Shaping a nanobody against a bacterial DUSAM domain

The surface this nanobody covered was made almost entirely of helices. It belonged to a bacterial DUSAM domain-containing protein, and it combined a hydrophobic patch of leucine, methionine and isoleucine with serines, aromatic rings and charged side chains. Every structure and outcome described here came from computation, and none was measured in the lab.

The target sequence: MNEQHDWDKVREWEKRLDQDQVLAPDVTDLIRRVARDVAIPEEEAQRAVGTPIAATMLLREMSRRIREGSRRLMRAISEANRRKEAGDAAGARKILEEVLAAEIVPLYRQHVEAELSYLE

The starting nanobody, 123 residues long: EVQLVESGGGLVQPGGSLRLSCAASGFDFSLYIMSWVRQAPGKGLEWVAVIAFFGGPTDYVDSVKGRFTISRDNAKKSLYLQMNSLRAEDTAVYYCARQGLGRGSRRSGHHVRGQGTLVTVSS

The two are predicted to dock like this:
């Protein structure tokens, strides 16, 4: 079994009842990497890894951004697909454009941009 | 090179079950939304199911809701489709598909898909 993806690791940390070792170097490195992924400023991440409570709170916030962003993206893609199948490409485009205007997480923006490209 | 290889198709009777698998290679599987699409004889491509990343939400075309379950295992770089209560109208070639990323994805429908696996539901 090769390495687990960083975002999967953050989700596993959120599920832990006991946050022992949250300041271990491999965990603080994980926090810094994922903070960049989900548009959390580097200074905020650096401060958070200074105490167990702040690190735990940041892990929860990062997991929230991943989970809520994935839900938001999937809802938009599913509705856009239904409209495209119904012949309403303009409605599909509008849904995706509205999501893109509000989305700050780079990976999720890239997914919306690809979906817009499918509609031309 | 990006590759998607489907397996698990075959001949089953109505009411039967099959589990399709898709092995992915050549890209960071965890970052992509994955889907199953199908093409019945003489028909165009139909979207069947989609799954977001990181244990994310799923969605299905209405005709398969409650019967099909899409899942993924990022560690194994694999996508699955569990098909239960199969019907004759489910007969099709099933493709694993990777959604595109970024604006460079123009002019492609389901950007990357495998060669497909045939599912035949017949008495």
């Amino acid at each position: 079994m090769n390495e687990q993806h960083d975002w999967d690791k953050v989700r596993e940390w959120e599920k832990r009842l006991d946050q022992d070792q949250v300041l271990a170097p491999d965990v603080t490195d994980l926090i810094r990497r994922v903070a960049r992924d989900v548009a959390i400023p580097e200074e905020e991440a650096q401060r958070a890894v200074g105490t167990p409570i702040a690190a735990t709170m940041l892990l929860r916030e990062m997991s929230r951004r991943i989970r809520e962003g994935s839900r938001r993206l999937m809802r938009a893609i599913s509705e856009a697909n239904r409209r495209k199948e119904a012949g309403d490409a303009a409605g599909a485009r509008k849904i995706l454009e509205e999501v893109l205007a509000a989305e700050i997480v780079p990976l999720y923006r890239q997914h919306v941009e690809a979906e817009l490209s499918y509609l031309e | 090179e990006v590759q998607l290889v489907e397996s698990g198709g075959g001949l089953v009777q109505p009411g039967g079950s099959l589990r399709l698998s898709c092995a992915a290679s050549g890209f960071d599987f965890s970052l992509y939304i994955m889907s199953w699409v199908r093409q019945a004889p003489g028909k165009g491509l139909e979207w069947v199911a989609v799954i977001a990343f990181f244990g994310g939400p799923t969605d299905y075309v209405d005709s398969v809701k409650g019967r099909f379950t899409i899942s993924r295992d990022n560690a194994k770089k694999s996508l699955y489709l569990q098909m239960n209560s199969l019907r004759a109208e489910d007969t099709a070639v099933y493709y694993c598909a990777r959604q595109g990323l970024g604006r460079g994805s123009r002019r492609s429908g389901h950007h990357v898909r495998g060669q497909g696996t045939l599912v035949t539901v017949s008495s």

Residues are numbered sequentially along each chain, without an antibody numbering scheme. At the start, the binder's CDR1 loop lay against target His5, Leu73, Leu107 and His111. CDR2 stretched from target Trp7 across Ser70 and Met74 to Ser78, and CDR3 followed the helix from target Leu107 to Tyr118. Each design was made by editing the best binder so far, called the reference, and was compared with it.

The first design was Gly56Asn + Asp59Glu, both in CDR2. Gly56 had only grazed target Ser70, while Asp59 had hydrogen bonded to target Ser78. The pair was disfavored by the calculation and dropped. Asn56 added no real contact, and Glu59 rested against Ser78 without the hydrogen bond. The extra methylene may have carried the carboxylate past its partner, though the edits were not tested separately.

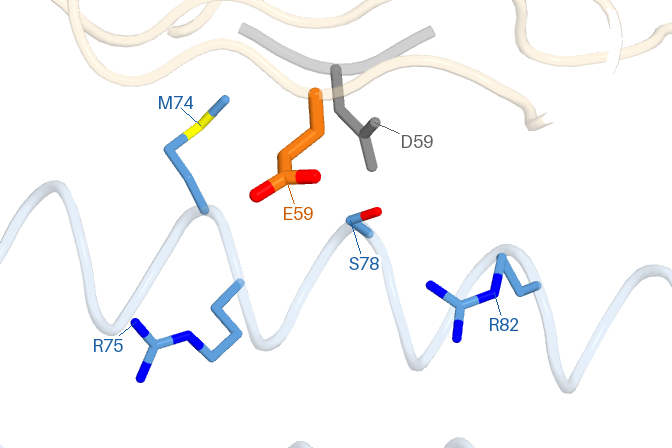
Asp59Glu beside target Met74, Ser78 and Arg82, with the old side chain in gray, the new one in orange and target residues in blue. Each close-up shows one of several predicted models, with close polar atoms joined by dashes; the description keeps to bonds found in a majority of the models.

Ala52Ser added a hydroxyl to a CDR2 residue in faint contact with target Ser70 and Met74. It was predicted to weaken binding, so the starting design remained the reference. The serine did hydrogen bond to Ser70, but a hydroxyl gives up water to enter an interface, and perhaps this bond did not repay the cost.

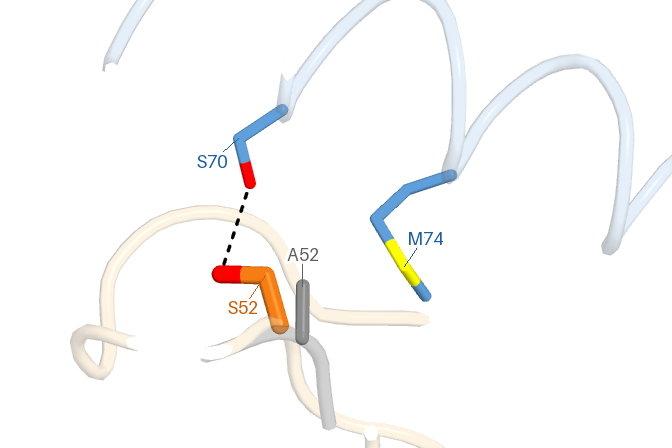
Ala52Ser with target Ser70 and Met74.

In CDR3, Gln99His replaced a glutamine that scarcely reached target Glu115 and Tyr118. The calculation favored it, and it became the reference. His99 hydrogen bonded to Glu115, probably because the rigid ring presented a donor where the carboxylate could accept it. Other contacts shifted too: the backbone of binder Trp47 gained a hydrogen bond to target Glu85, while that of binder Leu31 lost its bond to target His111.

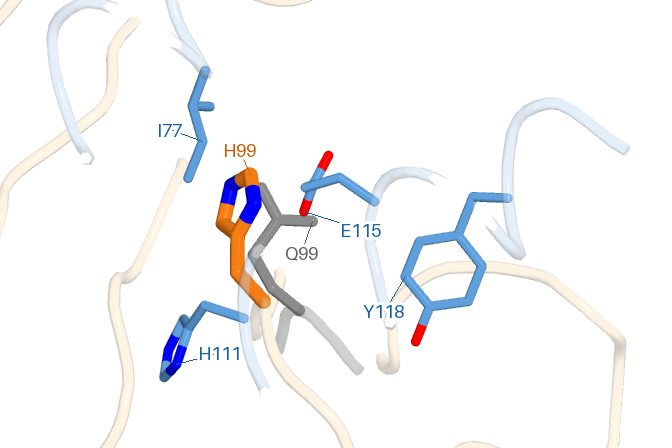
Gln99His with target Ile77, His111, Glu115 and Tyr118.

Phe54Asp + Pro57Gly changed the tip of CDR2. Phe54 had lain against target Trp7, Asp8, Arg11 and Ile66, with a backbone hydrogen bond to Arg11, and Pro57 against target Arg71 and Met74. This design was predicted to strengthen binding, and both edits were carried forward. Asp54 now touched target Arg67 and formed a salt bridge with Arg71, while Gly57 made little contact. Binder Leu31 also reached target Trp7, and binder Tyr32 met target His111. An acid suits a pair of arginines, and glycine may have freed the loop to approach them, but neither edit can take the credit alone.

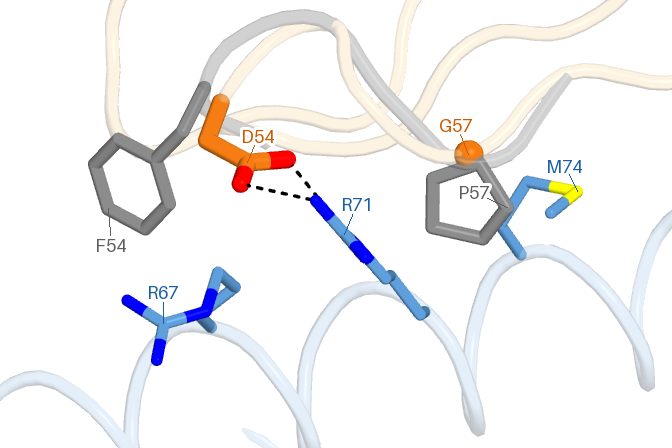
Phe54Asp + Pro57Gly with target Arg67, Arg71 and Met74, the old binder overlaid on the new pose.

Ile33Thr shortened a CDR1 side chain that sat against target Ser70, Leu73, Met74 and Ile77. Predicted binding was essentially unchanged, and the reference stayed. Threonine kept only Met74 and Ile77, but binder Phe53 picked up Leu73 and binder Arg106 formed a salt bridge with target Glu120, which may have made up the difference.

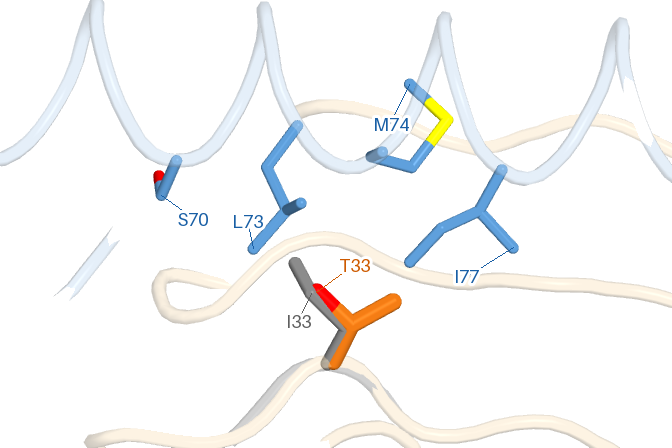
Ile33Thr with target Ser70, Leu73, Met74 and Ile77.

Next came Ala52Ser + His110Glu. By now Ala52 was nestled against target Ser70, Arg71 and Met74, while His110 in CDR3 just brushed target Tyr118. The calculation had no clear preference, and the design was set aside. Ser52 kept Ser70 and Arg71 but lost Met74, and Glu110 stayed on the fringe. Serine's earlier penalty did not show here, possibly because its surroundings had changed.

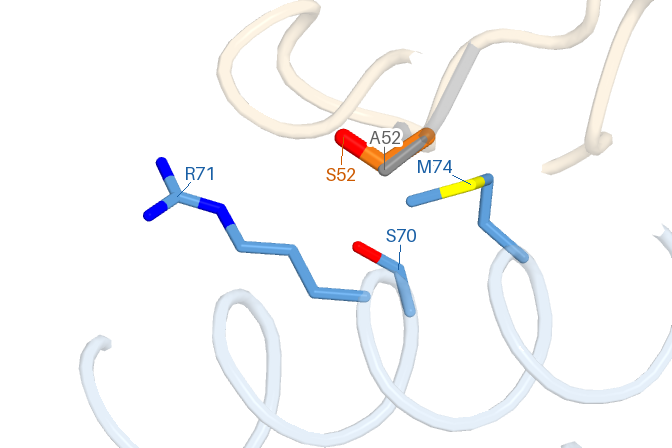
Ala52Ser with target Ser70, Arg71 and Met74.

Ala52Ser + Thr58Ser paired the same alanine edit with one at a CDR2 threonine that hardly met target Met74. Predicted binding stayed level, and neither edit was kept. Ser52 again touched target Ser70 and Arg71, and Ser58 was as marginal as its predecessor, suggesting that the threonine's methyl group contributed little.

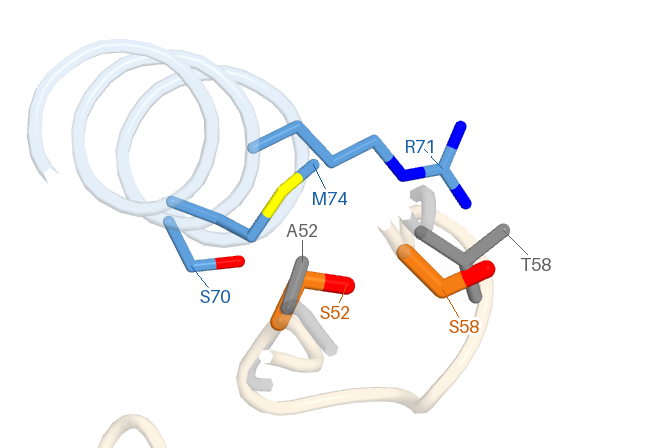
Ala52Ser + Thr58Ser with target Ser70, Arg71 and Met74.

Gly102Val + Gly109Thr gave side chains to two CDR3 glycines. The first had no lasting target contact, and the second skimmed target Ser117 and Tyr118. The design was neutral in the calculation, leaving the reference in place. Val102 found no partner and Thr109 only grazed Tyr118, so the added bulk probably lay outside the interface.

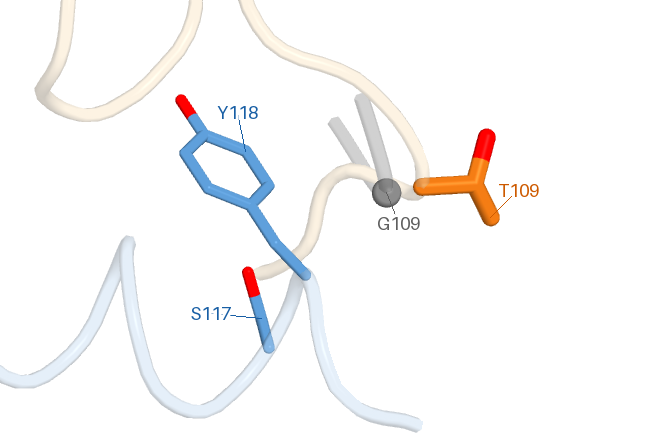
Gly109Thr with target Ser117 and Tyr118.

Ile33Phe + Gly100Ile enlarged a residue in CDR1 and another in CDR3. Ile33 had covered target Ser70, Leu73, Met74 and Ile77, and the Gly100 backbone had hydrogen bonded to target Glu115 and Tyr118. The pair was predicted to impair binding severely and was discarded. Phe33 still covered the hydrophobic residues, but Ile100 lost the backbone bonds and merely brushed target Ala114. A branched side chain may have held the loop off the helix, although the phenylalanine could also have contributed.

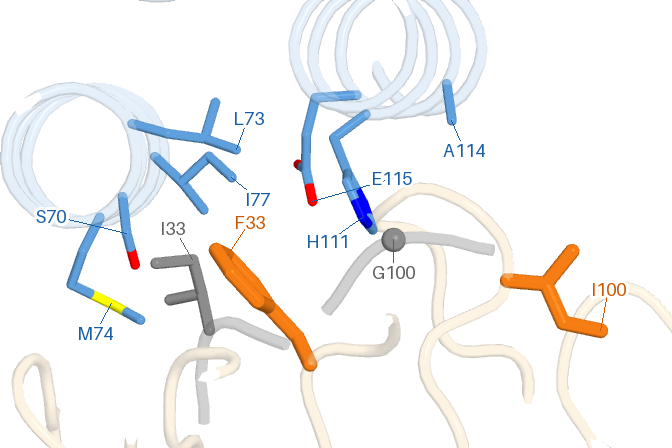
Ile33Phe + Gly100Ile with target Leu73, Met74, Ile77, Ala114 and Glu115.

Ala52Tyr + Gly57Pro placed a ring where alanine met target Ser70, Arg71 and Met74, and restored proline where glycine lightly touched Arg71 and Met74. The calculation disfavored the design, and the reference held. The binder shifted its pose, with Tyr52 on target Leu73, Met74 and Ile77 and Pro57 on Ser70, Arg71 and Met74. Binder Leu31 lost target Trp7, and binder Tyr32 lost target His111. The bulkier, stiffer loop seems to have gained its contacts at the expense of the wider fit.

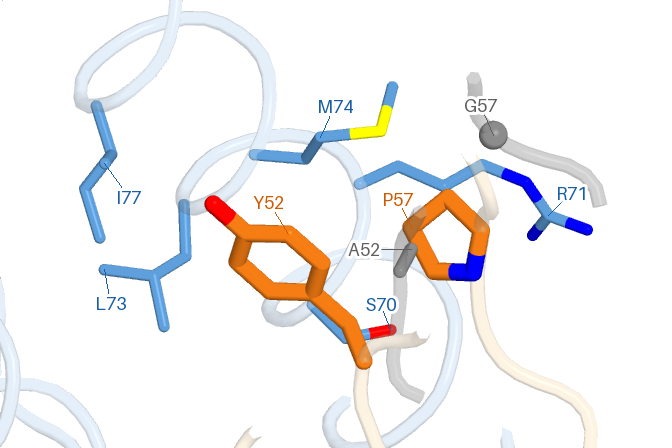
Ala52Tyr + Gly57Pro with target Ser70, Arg71, Leu73, Met74 and Ile77.

Ile51Phe + His110Ile altered residues in glancing contact with target Met74 and Tyr118, respectively. It was predicted to weaken binding greatly and was not kept. Phe51 had no stable target contact and Ile110 remained peripheral, yet binder Ser30 lost a hydrogen bond to target Asp8, and binder Ala52 came away from target Arg71. The edited residues' own contacts did not explain so large a drop. One possibility is that phenylalanine crowded the nanobody's interior and displaced its loops.

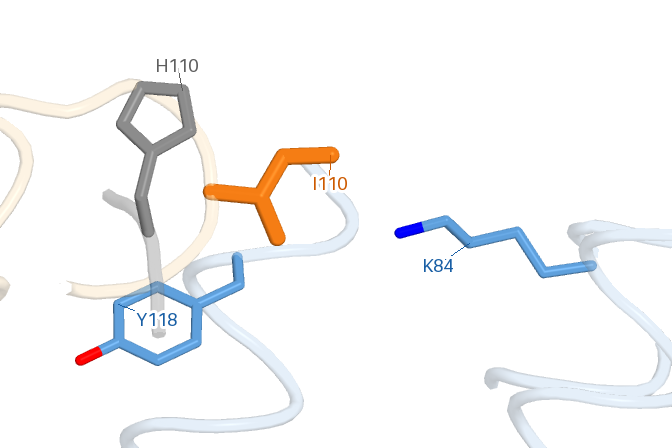
His110Ile with target Lys84 and Tyr118.

Gly57Ala added a methyl group to the CDR2 glycine at the edge of target Arg71 and Met74. It made no appreciable difference to predicted binding, so glycine stayed. Ala57 leaned on Arg71, while the backbone of binder Phe53 lost a hydrogen bond to target Ser70, in what may have been an even trade.

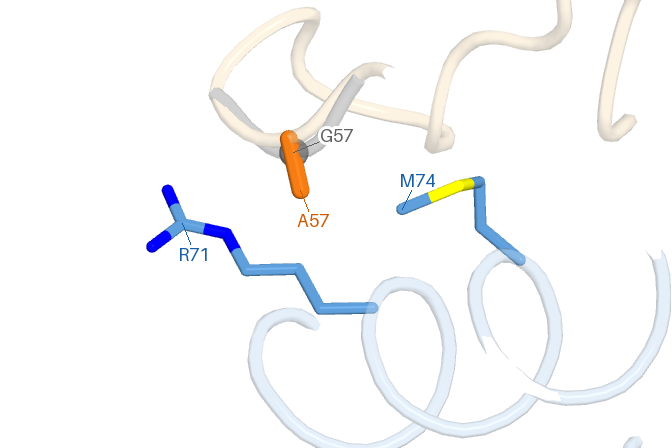
Gly57Ala with target Arg71 and Met74.

Asp54Tyr + His99Leu changed two polar residues. Asp54 had touched target Arg67 and paired with Arg71, and His99 had rested on target Ile77 while hydrogen bonding to Glu115. The design was predicted to impair binding and was dropped. In a shifted pose, Tyr54 lay against target Trp7 and Ile66, much as phenylalanine once had, and Leu99 kept only Ile77. Hydrophobic contact apparently could not replace the salt bridge and hydrogen bond lost together.

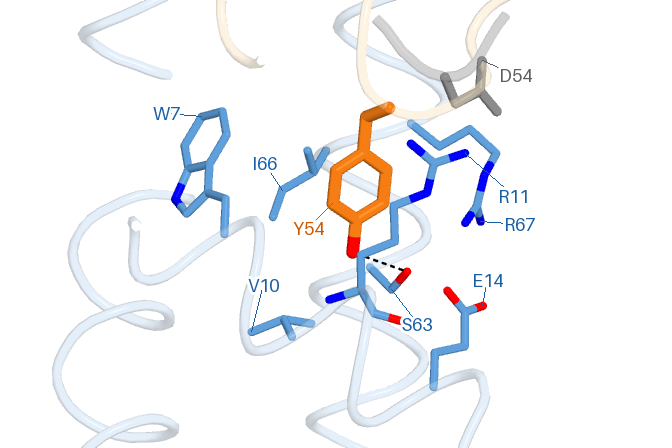
Asp54Tyr with target Trp7, Arg11, Ile66 and Arg67.

Arg107Ser removed a CDR3 charge that had no persistent partner on the target. The calculation rated it about equal to the reference, which was retained. Ser107 only skimmed target Tyr118, consistent with a position facing mostly solvent.

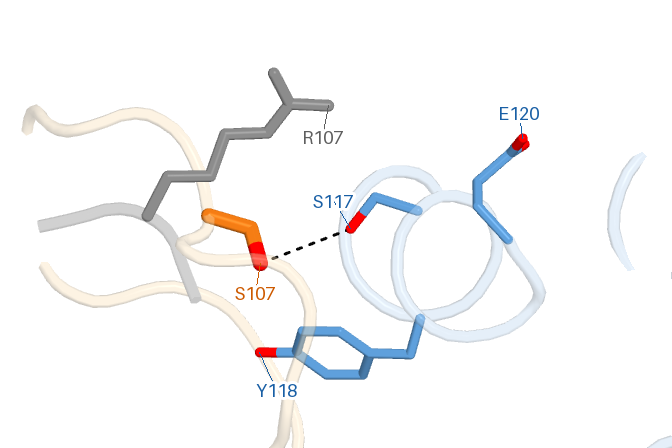
Arg107Ser with target Ser117, Tyr118 and Glu120.

Phe53Ile + His110Glu edited both CDR2 and CDR3. Phe53 had contacted target Ser70 and Tyr108, with a backbone hydrogen bond to Ser70, and His110 had grazed target Tyr118. The design was predicted to improve binding and became the reference. Ile53 kept the bond and contact with Ser70 but exchanged Tyr108 for target Trp7, and binder Leu31 regained target Leu107. Glu110 still made little contact. It had also appeared in a neutral design, so a better fit of isoleucine is a plausible explanation, but neither edit was tested alone.

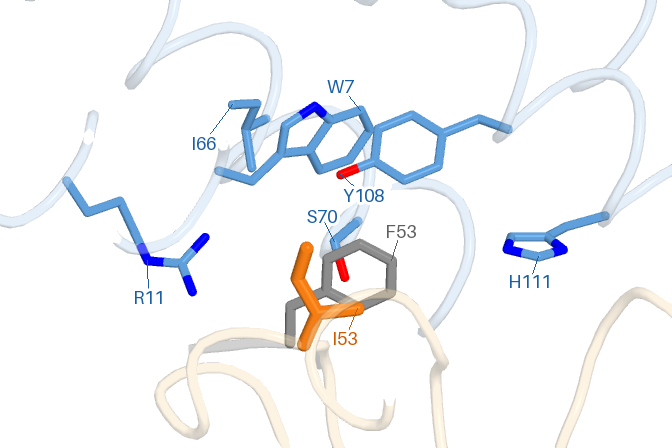
Phe53Ile with target Trp7, Ile66, Ser70 and Tyr108.

Ile33Asn put an amide where the CDR1 isoleucine covered target Leu73, Met74 and Ile77. Predicted binding held steady, and isoleucine was retained. Asn33 hydrogen bonded to both the side chain and the backbone of target Ser70, which probably offset the lost hydrophobic contact.

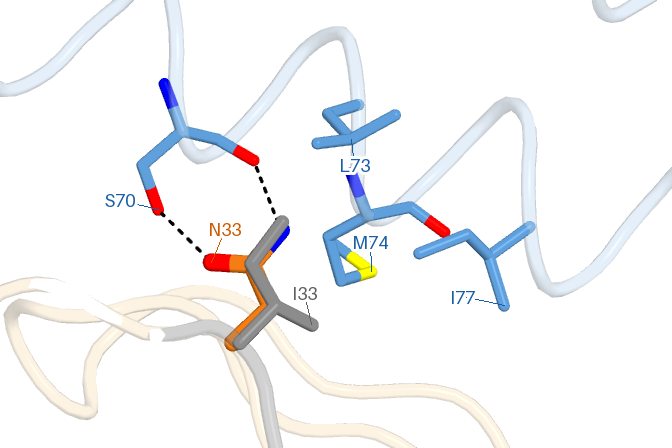
Ile33Asn with target Ser70, Leu73, Met74 and Ile77.

Gly100Val + His111Lys changed two CDR3 residues with shared partners. The Gly100 backbone had hydrogen bonded to target Glu115 and Tyr118, and the binder's own His111 had lain against both and bonded to Glu115. The calculation disfavored the pair, and it was left behind. Val100 only brushed target His111 and Ala114, and Lys111 had no settled contact despite its charge complementing Glu115. As with isoleucine, a branched residue at position 100 came with the loss of the backbone bonds, though losing the histidine may have mattered too.

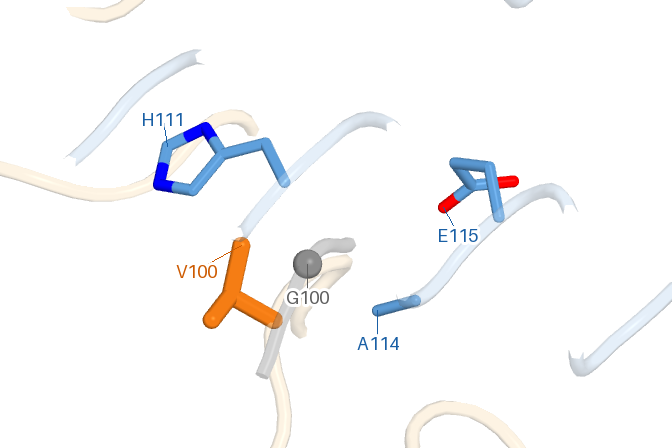
Gly100Val with target His111, Ala114 and Glu115.

The best design overall carried Phe53Ile + Phe54Asp + Pro57Gly + Gln99His + His110Glu. The calculation favored it over the start by a large margin, and its interface was predicted with confidence.

Its sequence: EVQLVESGGGLVQPGGSLRLSCAASGFDFSLYIMSWVRQAPGKGLEWVAVIAIDGGGTDYVDSVKGRFTISRDNAKKSLYLQMNSLRAEDTAVYYCARHGLGRGSRRSGEHVRGQGTLVTVSS

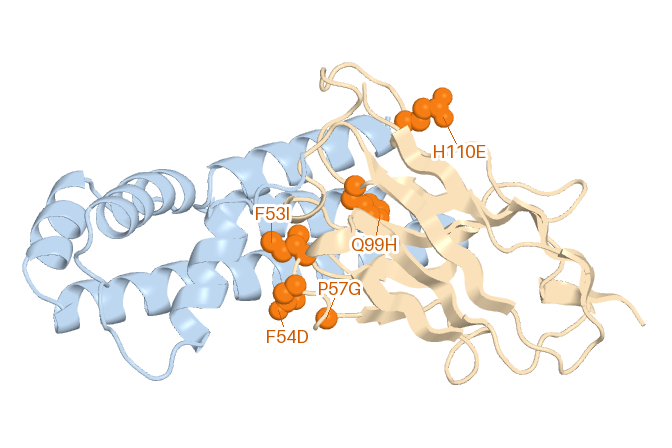
The final complex, with the target in pale blue, the binder in pale orange and the side chains that differ from the start as orange spheres.

Taken together, the predictions favored a binder that covered the hydrophobic patch at target Leu73, Met74 and Ile77 and matched the polar groups around it. Binder Ile33, Val50 and Ala52 supplied the cover, although position 33 also tolerated threonine or asparagine. The preferred CDR2 combined a branched hydrophobic residue at 53 against target Trp7, an acid at 54 for target Arg71, a small residue at 57, and aspartate at 59 for target Ser78 and Arg82. In CDR3, the predictions favored histidines at 99 and 111 to hydrogen bond with target Glu115, and glycine at 100, whose backbone reached Glu115 and Tyr118.

Edits at the peripheral binder positions 58, 102, 107 and 109 made little predicted difference. The changes to avoid, judging from designs with paired edits, were large rings at binder positions 51 and 52, branched side chains at 100, and hydrophobic replacements for the residues that paired with target Arg71 and Glu115.